Q: The target is the thiamin/hydroxymethyl pyrimidine-binding YkoF putative domain-containing protein from Clostridiaceae.

Target sequence: MHPVPKAPLTSCEITYFPIDAKNYLEDIDKVLEIIKSYPVTVEIGILSTTIQGSSKEIFGLLQEIYHTMDEENCNFTISVMLSNICGCDP

Starting nanobody, numbered sequentially: DVQLVESGGGVVQPGGSLRLSCVASGYTDDIYRMGWYRQAPGKEREKVAHIRSRGLIDYADSAKGRFTISRDESKNTVYLQMNSLRPEDTAAYYCRAAKYWEDEPYWGQGTLVTVSS

Co-folded model of the target and the binder:
Amino acid sequence: MHPVPKAPLTSCEITYFPIDAKNYLEDIDKVLEIIKSYPVTVEIGILSTTIQGSSKEIFGLLQEIYHTMDEENCNFTISVMLSNICGCDP
Amino acid sequence: DVQLVESGGGVVQPGGSLRLSCVASGYTDDIYRMGWYRQAPGKEREKVAHIRSRGLIDYADSAKGRFTISRDESKNTVYLQMNSLRPEDTAAYYCRAAKYWEDEPYWGQGTLVTVSS
Repeated sequence: MHPVPKAPLTSCEITYFPIDAKNYLEDIDKVLEIIKSYPVTVEIGILSTTIQGSSKEIFGLLQEIYHTMDEENCNFTISVMLSNICGCDP
Repeated sequence: DVQLVESGGGVVQPGGSLRLSCVASGYTDDIYRMGWYRQAPGKEREKVAHIRSRGLIDYADSAKGRFTISRDESKNTVYLQMNSLRPEDTAAYYCRAAKYWEDEPYWGQGTLVTVSS
């Protein structure tokens, strides 16, 4: 058996921090709506949101979040951790 | 590259309707959002409506209830149906497309809409 990498799922842990927002929950809701529109698995946690999917979809949704909130003149910080899912072959 | 070609502008009386079209061609696979902006004389360009490739539609407050954005998925064409037009809708209307992996959006040449009696 040759060692061929398979099924590259990317894991992303994201936290969106609105800065000086009058209604930070509205900003967070917009970000979640964008995430939910992508063909990715989403788990909303207490401290962060975990996303799994293809790297193309994850990088695309990250770009769309940044661009959308920037165009709405929102100030924010986004924390992102990216990881590949096990590189092992069965 | 993406090319955007707008059509449908013109002169119309108050209360009238116009339908703008924007056809995207070229390397369109990574477009994630298309829509319309407008710029009236002496004003900054402002959003009118966007449609995301993933279905969500966003309207500026000035457009809600009067304008409808739609898409022909088979041809990468986006439409703006403008009803109950008012003189303050007079502007150059621009098609805009945002593409993954590129910082700058694509713009059409603009189509002029004039609402006057």

A: All structures and outcomes here are computed predictions, with no experimental check.

Q: The first step changes the binder's Tyr32 to Leu, Arg52 to Leu and Tyr100 to Arg. What happens?

A: The variant ranks lower, with no reliable placement on the target. Originally, Tyr32 lies against the target's Glu64 and hydrogen-bonds to His67, Arg52 bonds to the target's Ser37 and Glu64, and Tyr100 meets its Tyr38 and Gly60. All three CDR loops change together, so no single replacement can be blamed.

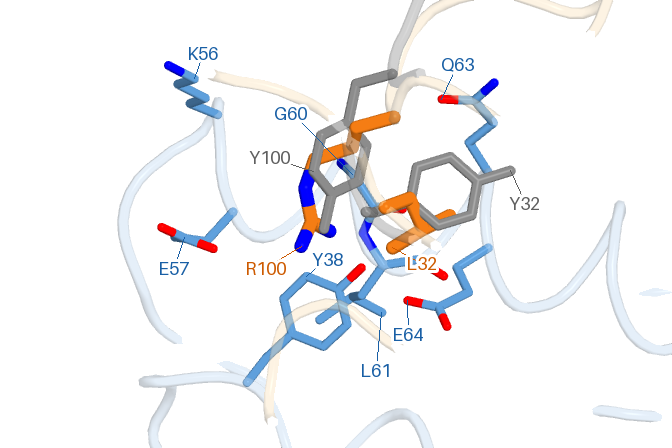
Tyr100 to Arg and Tyr32 to Leu, overlaid on the earlier pose near target Tyr38, Gly60 and Glu64, with old side chains gray, new ones orange and target residues blue. Each close-up shows one of several predicted models, with close polar atoms joined by dashes; a bond that most other predictions lack is treated as absent in the text.

Q: What about Tyr32 to Arg?

A: It ranks far lower than the incumbent, still the starting design. Arginine could in principle pair with the target's Glu64, yet the docking becomes uncertain. A flexible, charged chain is probably a poor substitute for a flat ring against this helix.

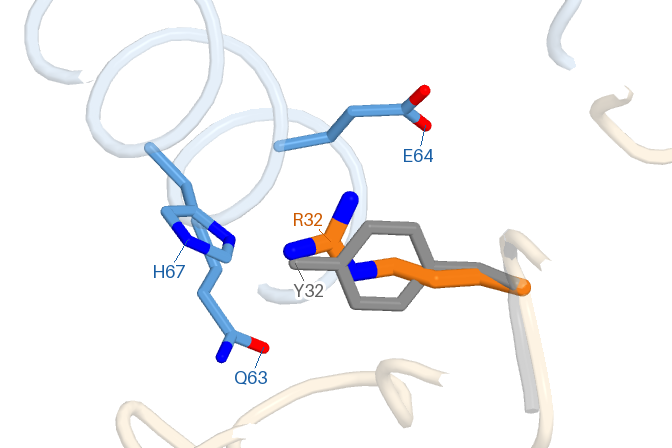
Tyr32 to Arg, overlaid on the earlier pose near target Gln63, Glu64 and His67.

Q: And Asp30 to Tyr with Arg52 to Leu?

A: The pair ranks much lower and finds no dependable pose. The binder's Asp30 has no steady contact to lose, whereas leucine cannot reproduce Arg52's hydrogen bond to target Ser37 or salt bridge to Glu64. That makes position 52 a suspect, though its effect is not isolated.

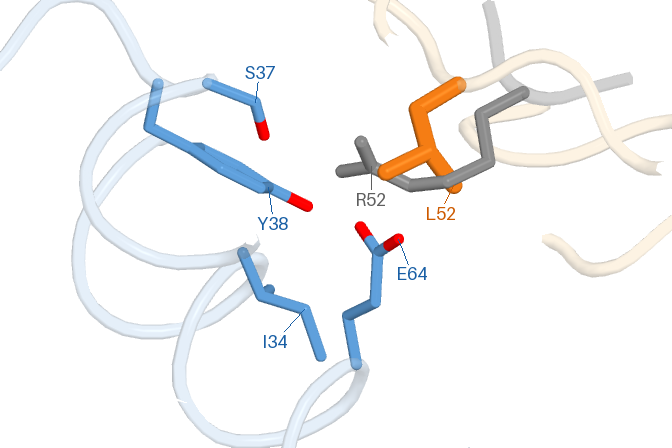
Arg52 to Leu near target Ile34, Ser37, Tyr38 and Glu64.

Q: How does Trp101 to Thr fare?

A: Far lower. In CDR3, Trp101 rests on the target's Phe59 while its backbone hydrogen-bonds to Gln63. Threonine has the same backbone atoms, yet the pose becomes doubtful, suggesting that the broad aromatic side chain holds this loop in place.

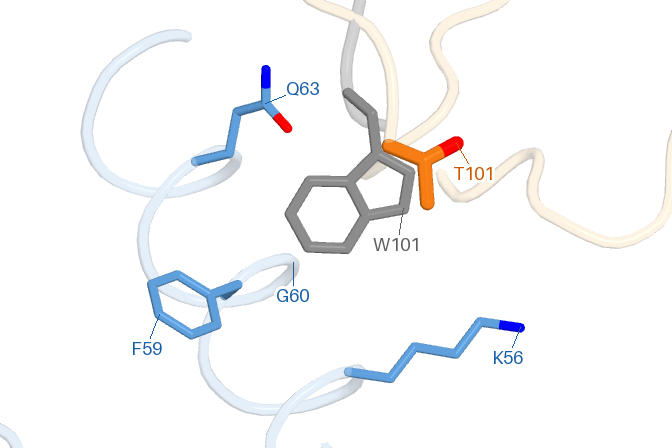
Trp101 to Thr near target Phe59, Gly60 and Gln63.

Q: What does Tyr32 to Leu do alone?

A: The design drops far down the ranking and cannot be placed with confidence. Leucine is hydrophobic, but lacks both the flat face Tyr32 presents to target Glu64 and a group to bond with His67. Greasy bulk alone seems insufficient.

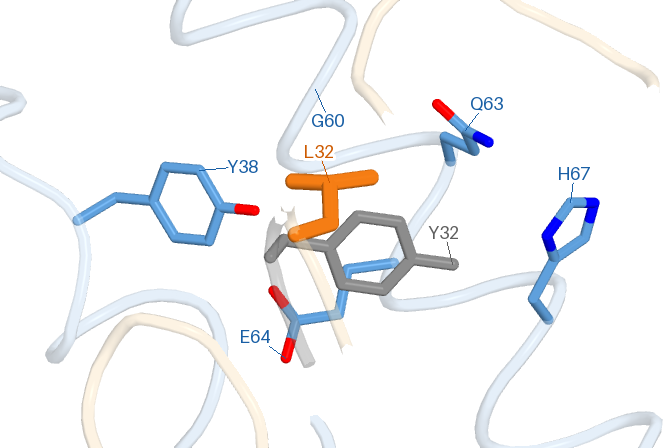
Tyr32 to Leu near target Gln63, Glu64 and His67.

Q: And Arg33 to Pro?

A: This ranks far lower, with no settled pose. The binder's Arg33 forms a salt bridge with the target's Glu71. Proline removes that charge and constrains the backbone at the end of CDR1, and either could matter.

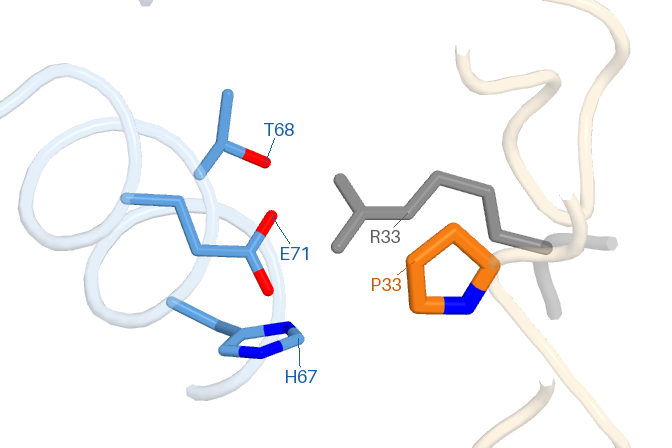
Arg33 to Pro near target His67, Thr68 and Glu71.

Q: Suppose Tyr32 to Met comes with Leu56 to Phe?

A: Together they rank much lower, and the binding geometry is uncertain. Methionine gives up the ring against target Glu64, while phenylalanine enlarges a binder residue that only grazes target Glu33. The result fits the earlier losses at position 32, but Phe56 may contribute.

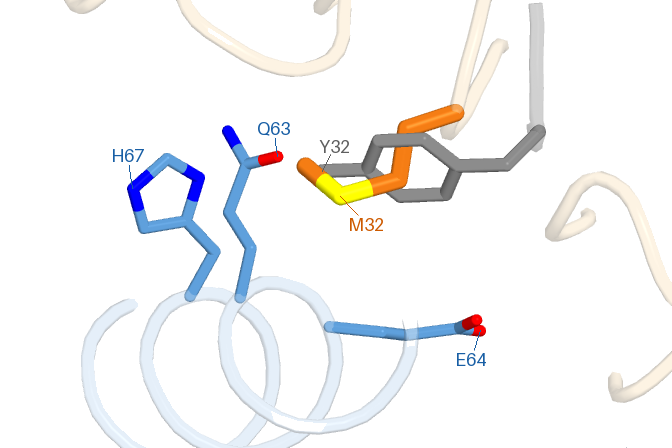
Tyr32 to Met near target Gln63, Glu64 and His67.

Q: What comes of Ser53 to Lys with Ala98 to Arg?

A: The variant ranks higher and becomes the incumbent. Position 53 has no steady contact before or after. Arg98, unlike the alanine, reaches the target, packing against His67 and Glu71, hydrogen-bonding to the former and forming a salt bridge with the latter. It joins the binder's Arg33 and Arg96 around that glutamate.

The binder's Tyr100 and Trp101 also settle against target Gln63, although its Glu102 loses a backbone hydrogen bond there. Arg98 is the likelier source of the gain, but the replacements are not separated.

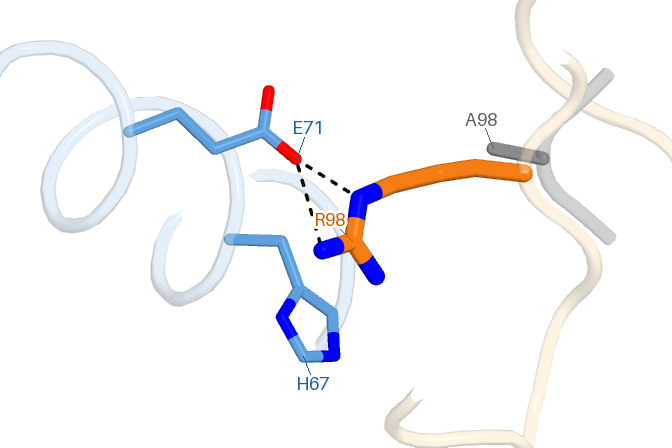
Ala98 to Arg near target His67 and Glu71.

Q: From there, what about Arg54 to Asn?

A: It ranks lower, without a trustworthy pose. Arg54 in CDR2 lies across the target's Ser37, Tyr38 and Pro39, where a helix gives way to a loop, and pairs with Glu57. Asparagine is probably too small to cover that surface.

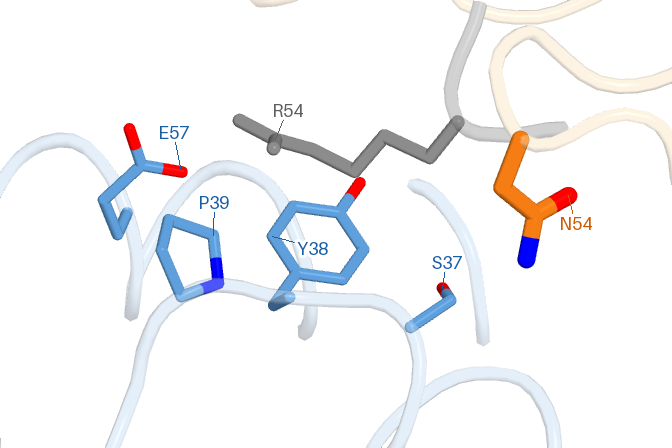
Arg54 to Asn near target Ser37, Tyr38, Pro39 and Glu57.

Q: And Leu56 to Thr?

A: Threonine ranks higher and is carried forward. Both side chains pack against the target's Glu33, so the contacts do not explain the gain. A small polar residue may simply be comfortable beside a carboxylate.

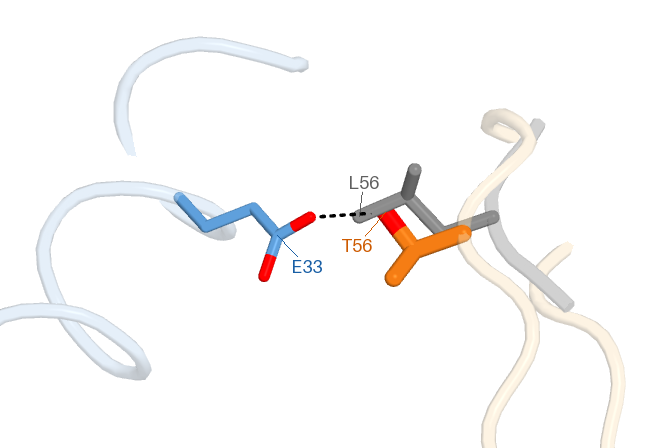
Leu56 to Thr beside target Glu33.

Q: How do Arg33 to Ser, Thr56 to Tyr and Trp101 to Val fare together?

A: They rank far lower and leave the docking unresolved. Serine gives up Arg33's salt bridge to target Glu71 and its hydrogen bond to Thr68. Valine removes the ring against target Phe59 and Gln63, and tyrosine adds bulk beside Glu33. Earlier steps cast suspicion on positions 33 and 101, without apportioning this loss.

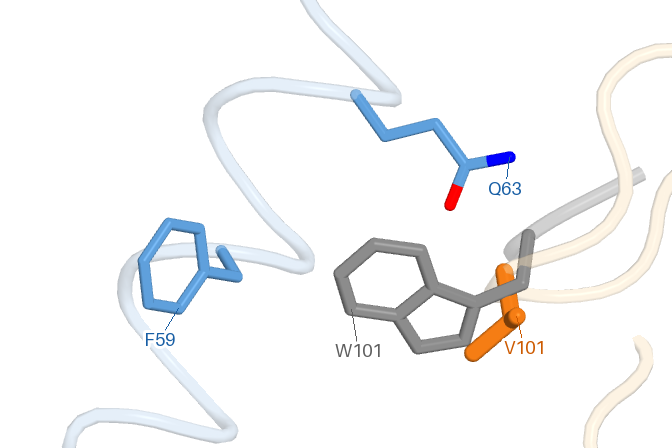
Trp101 to Val near target Phe59 and Gln63.

Q: What about Arg52 to Asn, Thr56 to Leu and Ile57 to Lys?

A: This combination ranks higher, and all three enter the incumbent. Asn52 gives up arginine's salt bridge and its contact with target Ile34, but hydrogen-bonds to both Ser37 and Glu64. The restored Leu56 now spreads over the target's Glu33, Ile34 and Ser37, perhaps using room that arginine vacates. Lys57 makes no lasting contact.

Elsewhere, the binder's Asp58 gains a salt bridge with target Lys30, although the framework's Lys47 also approaches that positive charge. The binder's Arg54 and Tyr100 stop packing on target Tyr38. The credit belongs to the set, and the best residue at 56 may depend on its neighbours.

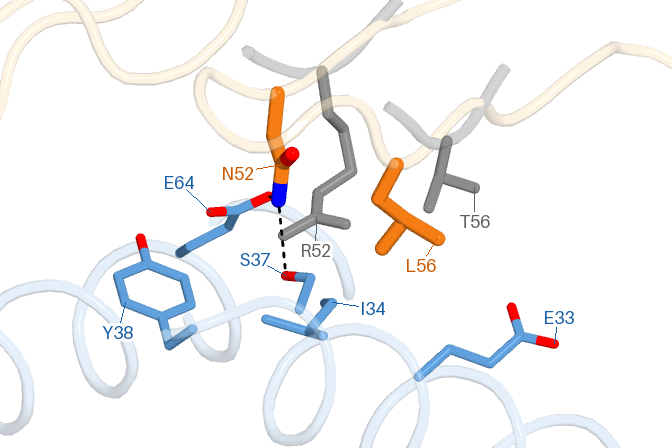
Arg52 to Asn and Thr56 to Leu near target Glu33, Ile34, Ser37 and Glu64.

Q: And Arg33 to Phe, Arg54 to Trp and Arg98 to His?

A: The result ranks lower. Phe33 and His98 both touch the target's His67, but neither keeps its salt bridge to Glu71. Trp54 covers target Ser37, Tyr38 and Pro39 while losing the pairing with Glu57, and the binder's Trp101 stops packing on Gln63. Removing positive charge around Glu71 is a plausible cause, and Trp54 cannot be judged separately.

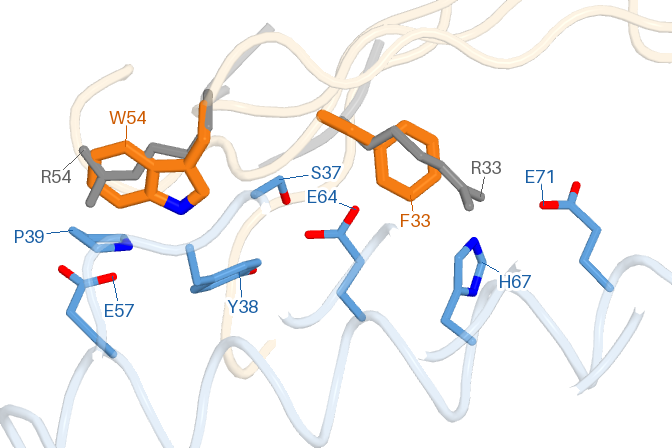
Arg54 to Trp and Arg33 to Phe near target Ser37, Tyr38, Pro39, His67 and Glu71.

Q: What happens with Tyr100 to Val?

A: It ranks far below the incumbent. Tyr100 hydrogen-bonds to the target's Tyr38 and lies over Gly60 and Gln63, whereas valine loses the bond and only brushes that surface. Glycine leaves a shallow patch that a ring probably fills better. The binder's Arg98 also loses packing on Glu71, and new contacts from its Asp30 to target Lys56 and its Tyr32 to Gln63 do not compensate.

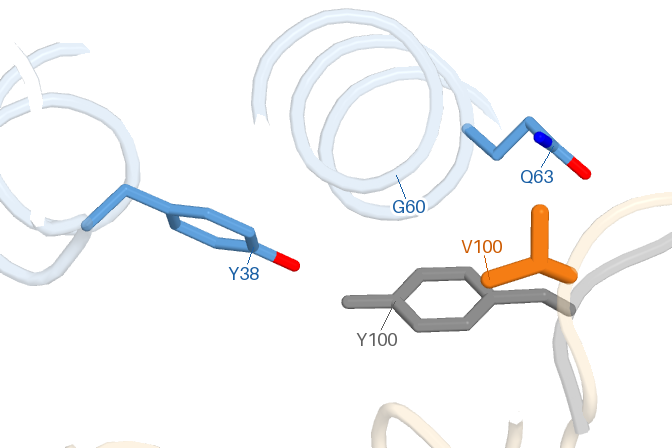
Tyr100 to Val near target Tyr38, Gly60 and Gln63.

Q: How about Arg54 to Tyr?

A: Tyrosine ranks higher, giving a new incumbent. It keeps arginine's contacts with target Ser37 and Pro39, adds packing on Tyr38, and reaches Glu57 with a hydrogen bond in place of the salt bridge. The binder's Arg98 loses its hydrogen bond to target His67. Broad coverage of this loop appears more valuable than charge, which also fits asparagine's poor showing.

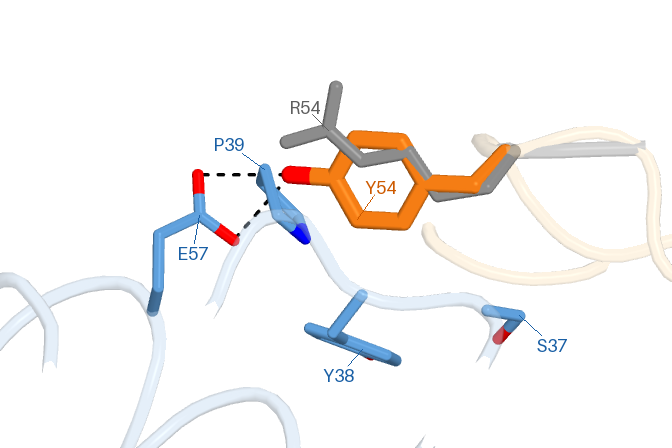
Arg54 to Tyr near target Ser37, Tyr38, Pro39 and Glu57.

Q: What follows from Arg33 to Gln, Asn52 to Pro and Arg96 to Leu?

A: A much lower rank, and no convincing placement. Gln33 and Leu96 both remove charged partners of the target's Glu71, while proline cannot supply Asn52's hydrogen bonds to Ser37 and Glu64. Any of these losses could be responsible.

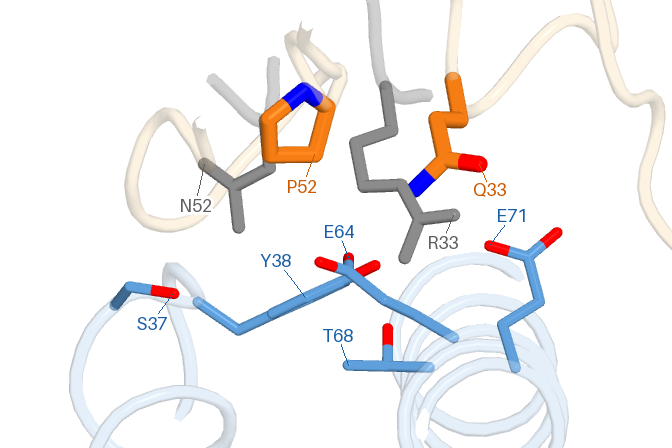
Asn52 to Pro and Arg33 to Gln near target Ser37, Glu64, Thr68 and Glu71.

Q: And Tyr32 to Phe?

A: It ranks about level, so the incumbent keeps tyrosine. Here Tyr32 only packs on the target's Glu64. Phenylalanine does that too and touches His67, to which the binder's Arg98 regains its hydrogen bond. Set beside leucine and arginine in the starting design, this suggests that the ring matters more than the hydroxyl.

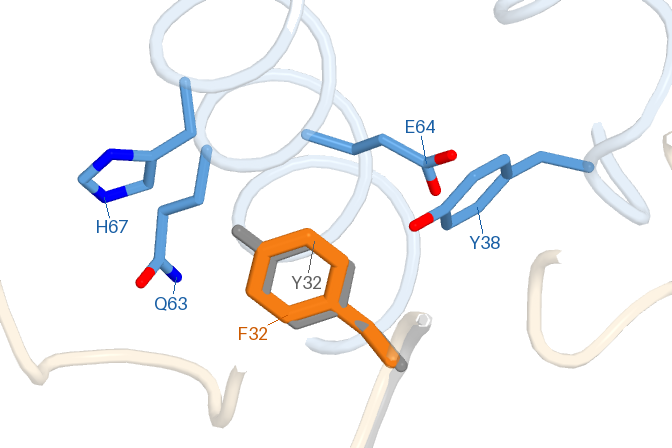
Tyr32 to Phe near target Gln63, Glu64 and His67.

Q: What about Tyr54 to Phe?

A: The ranking is essentially unchanged, and tyrosine stays. Phenylalanine loses the hydrogen bond to target Glu57 but still covers Ser37, Tyr38 and Pro39, so packing probably supplies most of the benefit.

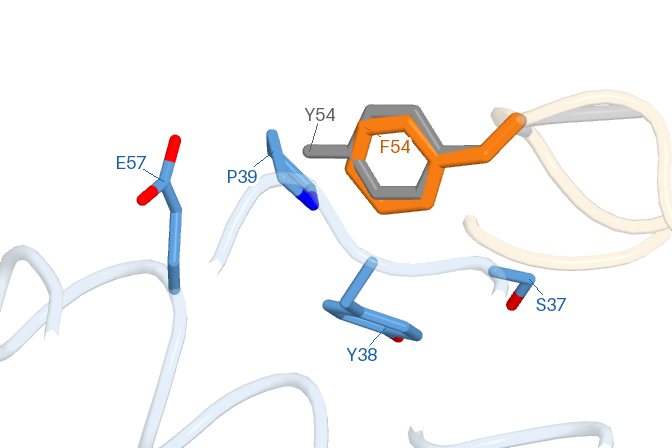
Tyr54 to Phe near target Ser37, Tyr38, Pro39 and Glu57.

Q: Which design is best overall?

A: The incumbent carrying Arg52 to Asn, Ser53 to Lys, Arg54 to Tyr, Ile57 to Lys and Ala98 to Arg. It ranks far higher than the start, with a confidently predicted interface.

Final sequence: DVQLVESGGGVVQPGGSLRLSCVASGYTDDIYRMGWYRQAPGKEREKVAHINKYGLKDYADSAKGRFTISRDESKNTVYLQMNSLRPEDTAAYYCRARKYWEDEPYWGQGTLVTVSS

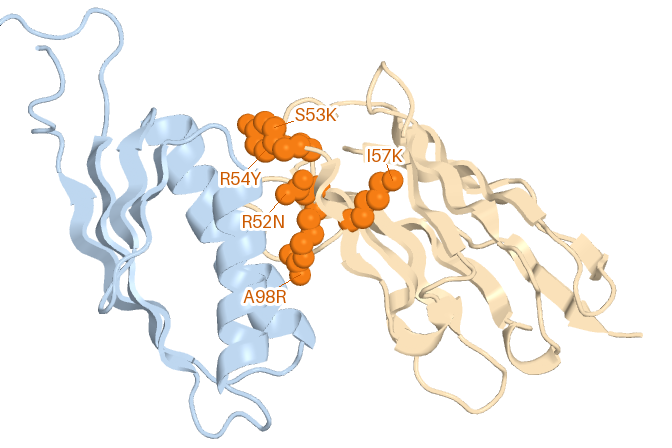
The final complex, with the target pale blue, the binder pale orange and side chains that differ from the start as orange spheres.

Q: What does this target want from a binder?

A: The predictions favor aromatic rings against its helices and the adjoining loop: Tyr or Phe at binder position 32 on Glu64, Tyr or Phe at 54 across Ser37 to Pro39, Tyr100 over Gly60 and Gln63, and Trp101 on Phe59. They also favor arginines at 33, 96 and 98 around the target's Glu71, though their separate contributions are unresolved. A hydrogen-bonding residue at 52 suits target Ser37 and Glu64, with Asn52 working alongside Leu56, which covers Glu33 and Ile34.

The changes to avoid, by these predictions, are replacing those rings with small or non-aromatic side chains, stripping positive charge from around Glu71, and putting proline at 33. Leucine or proline at 52 and large rings at 56 are also suspect, although they appear only alongside other replacements.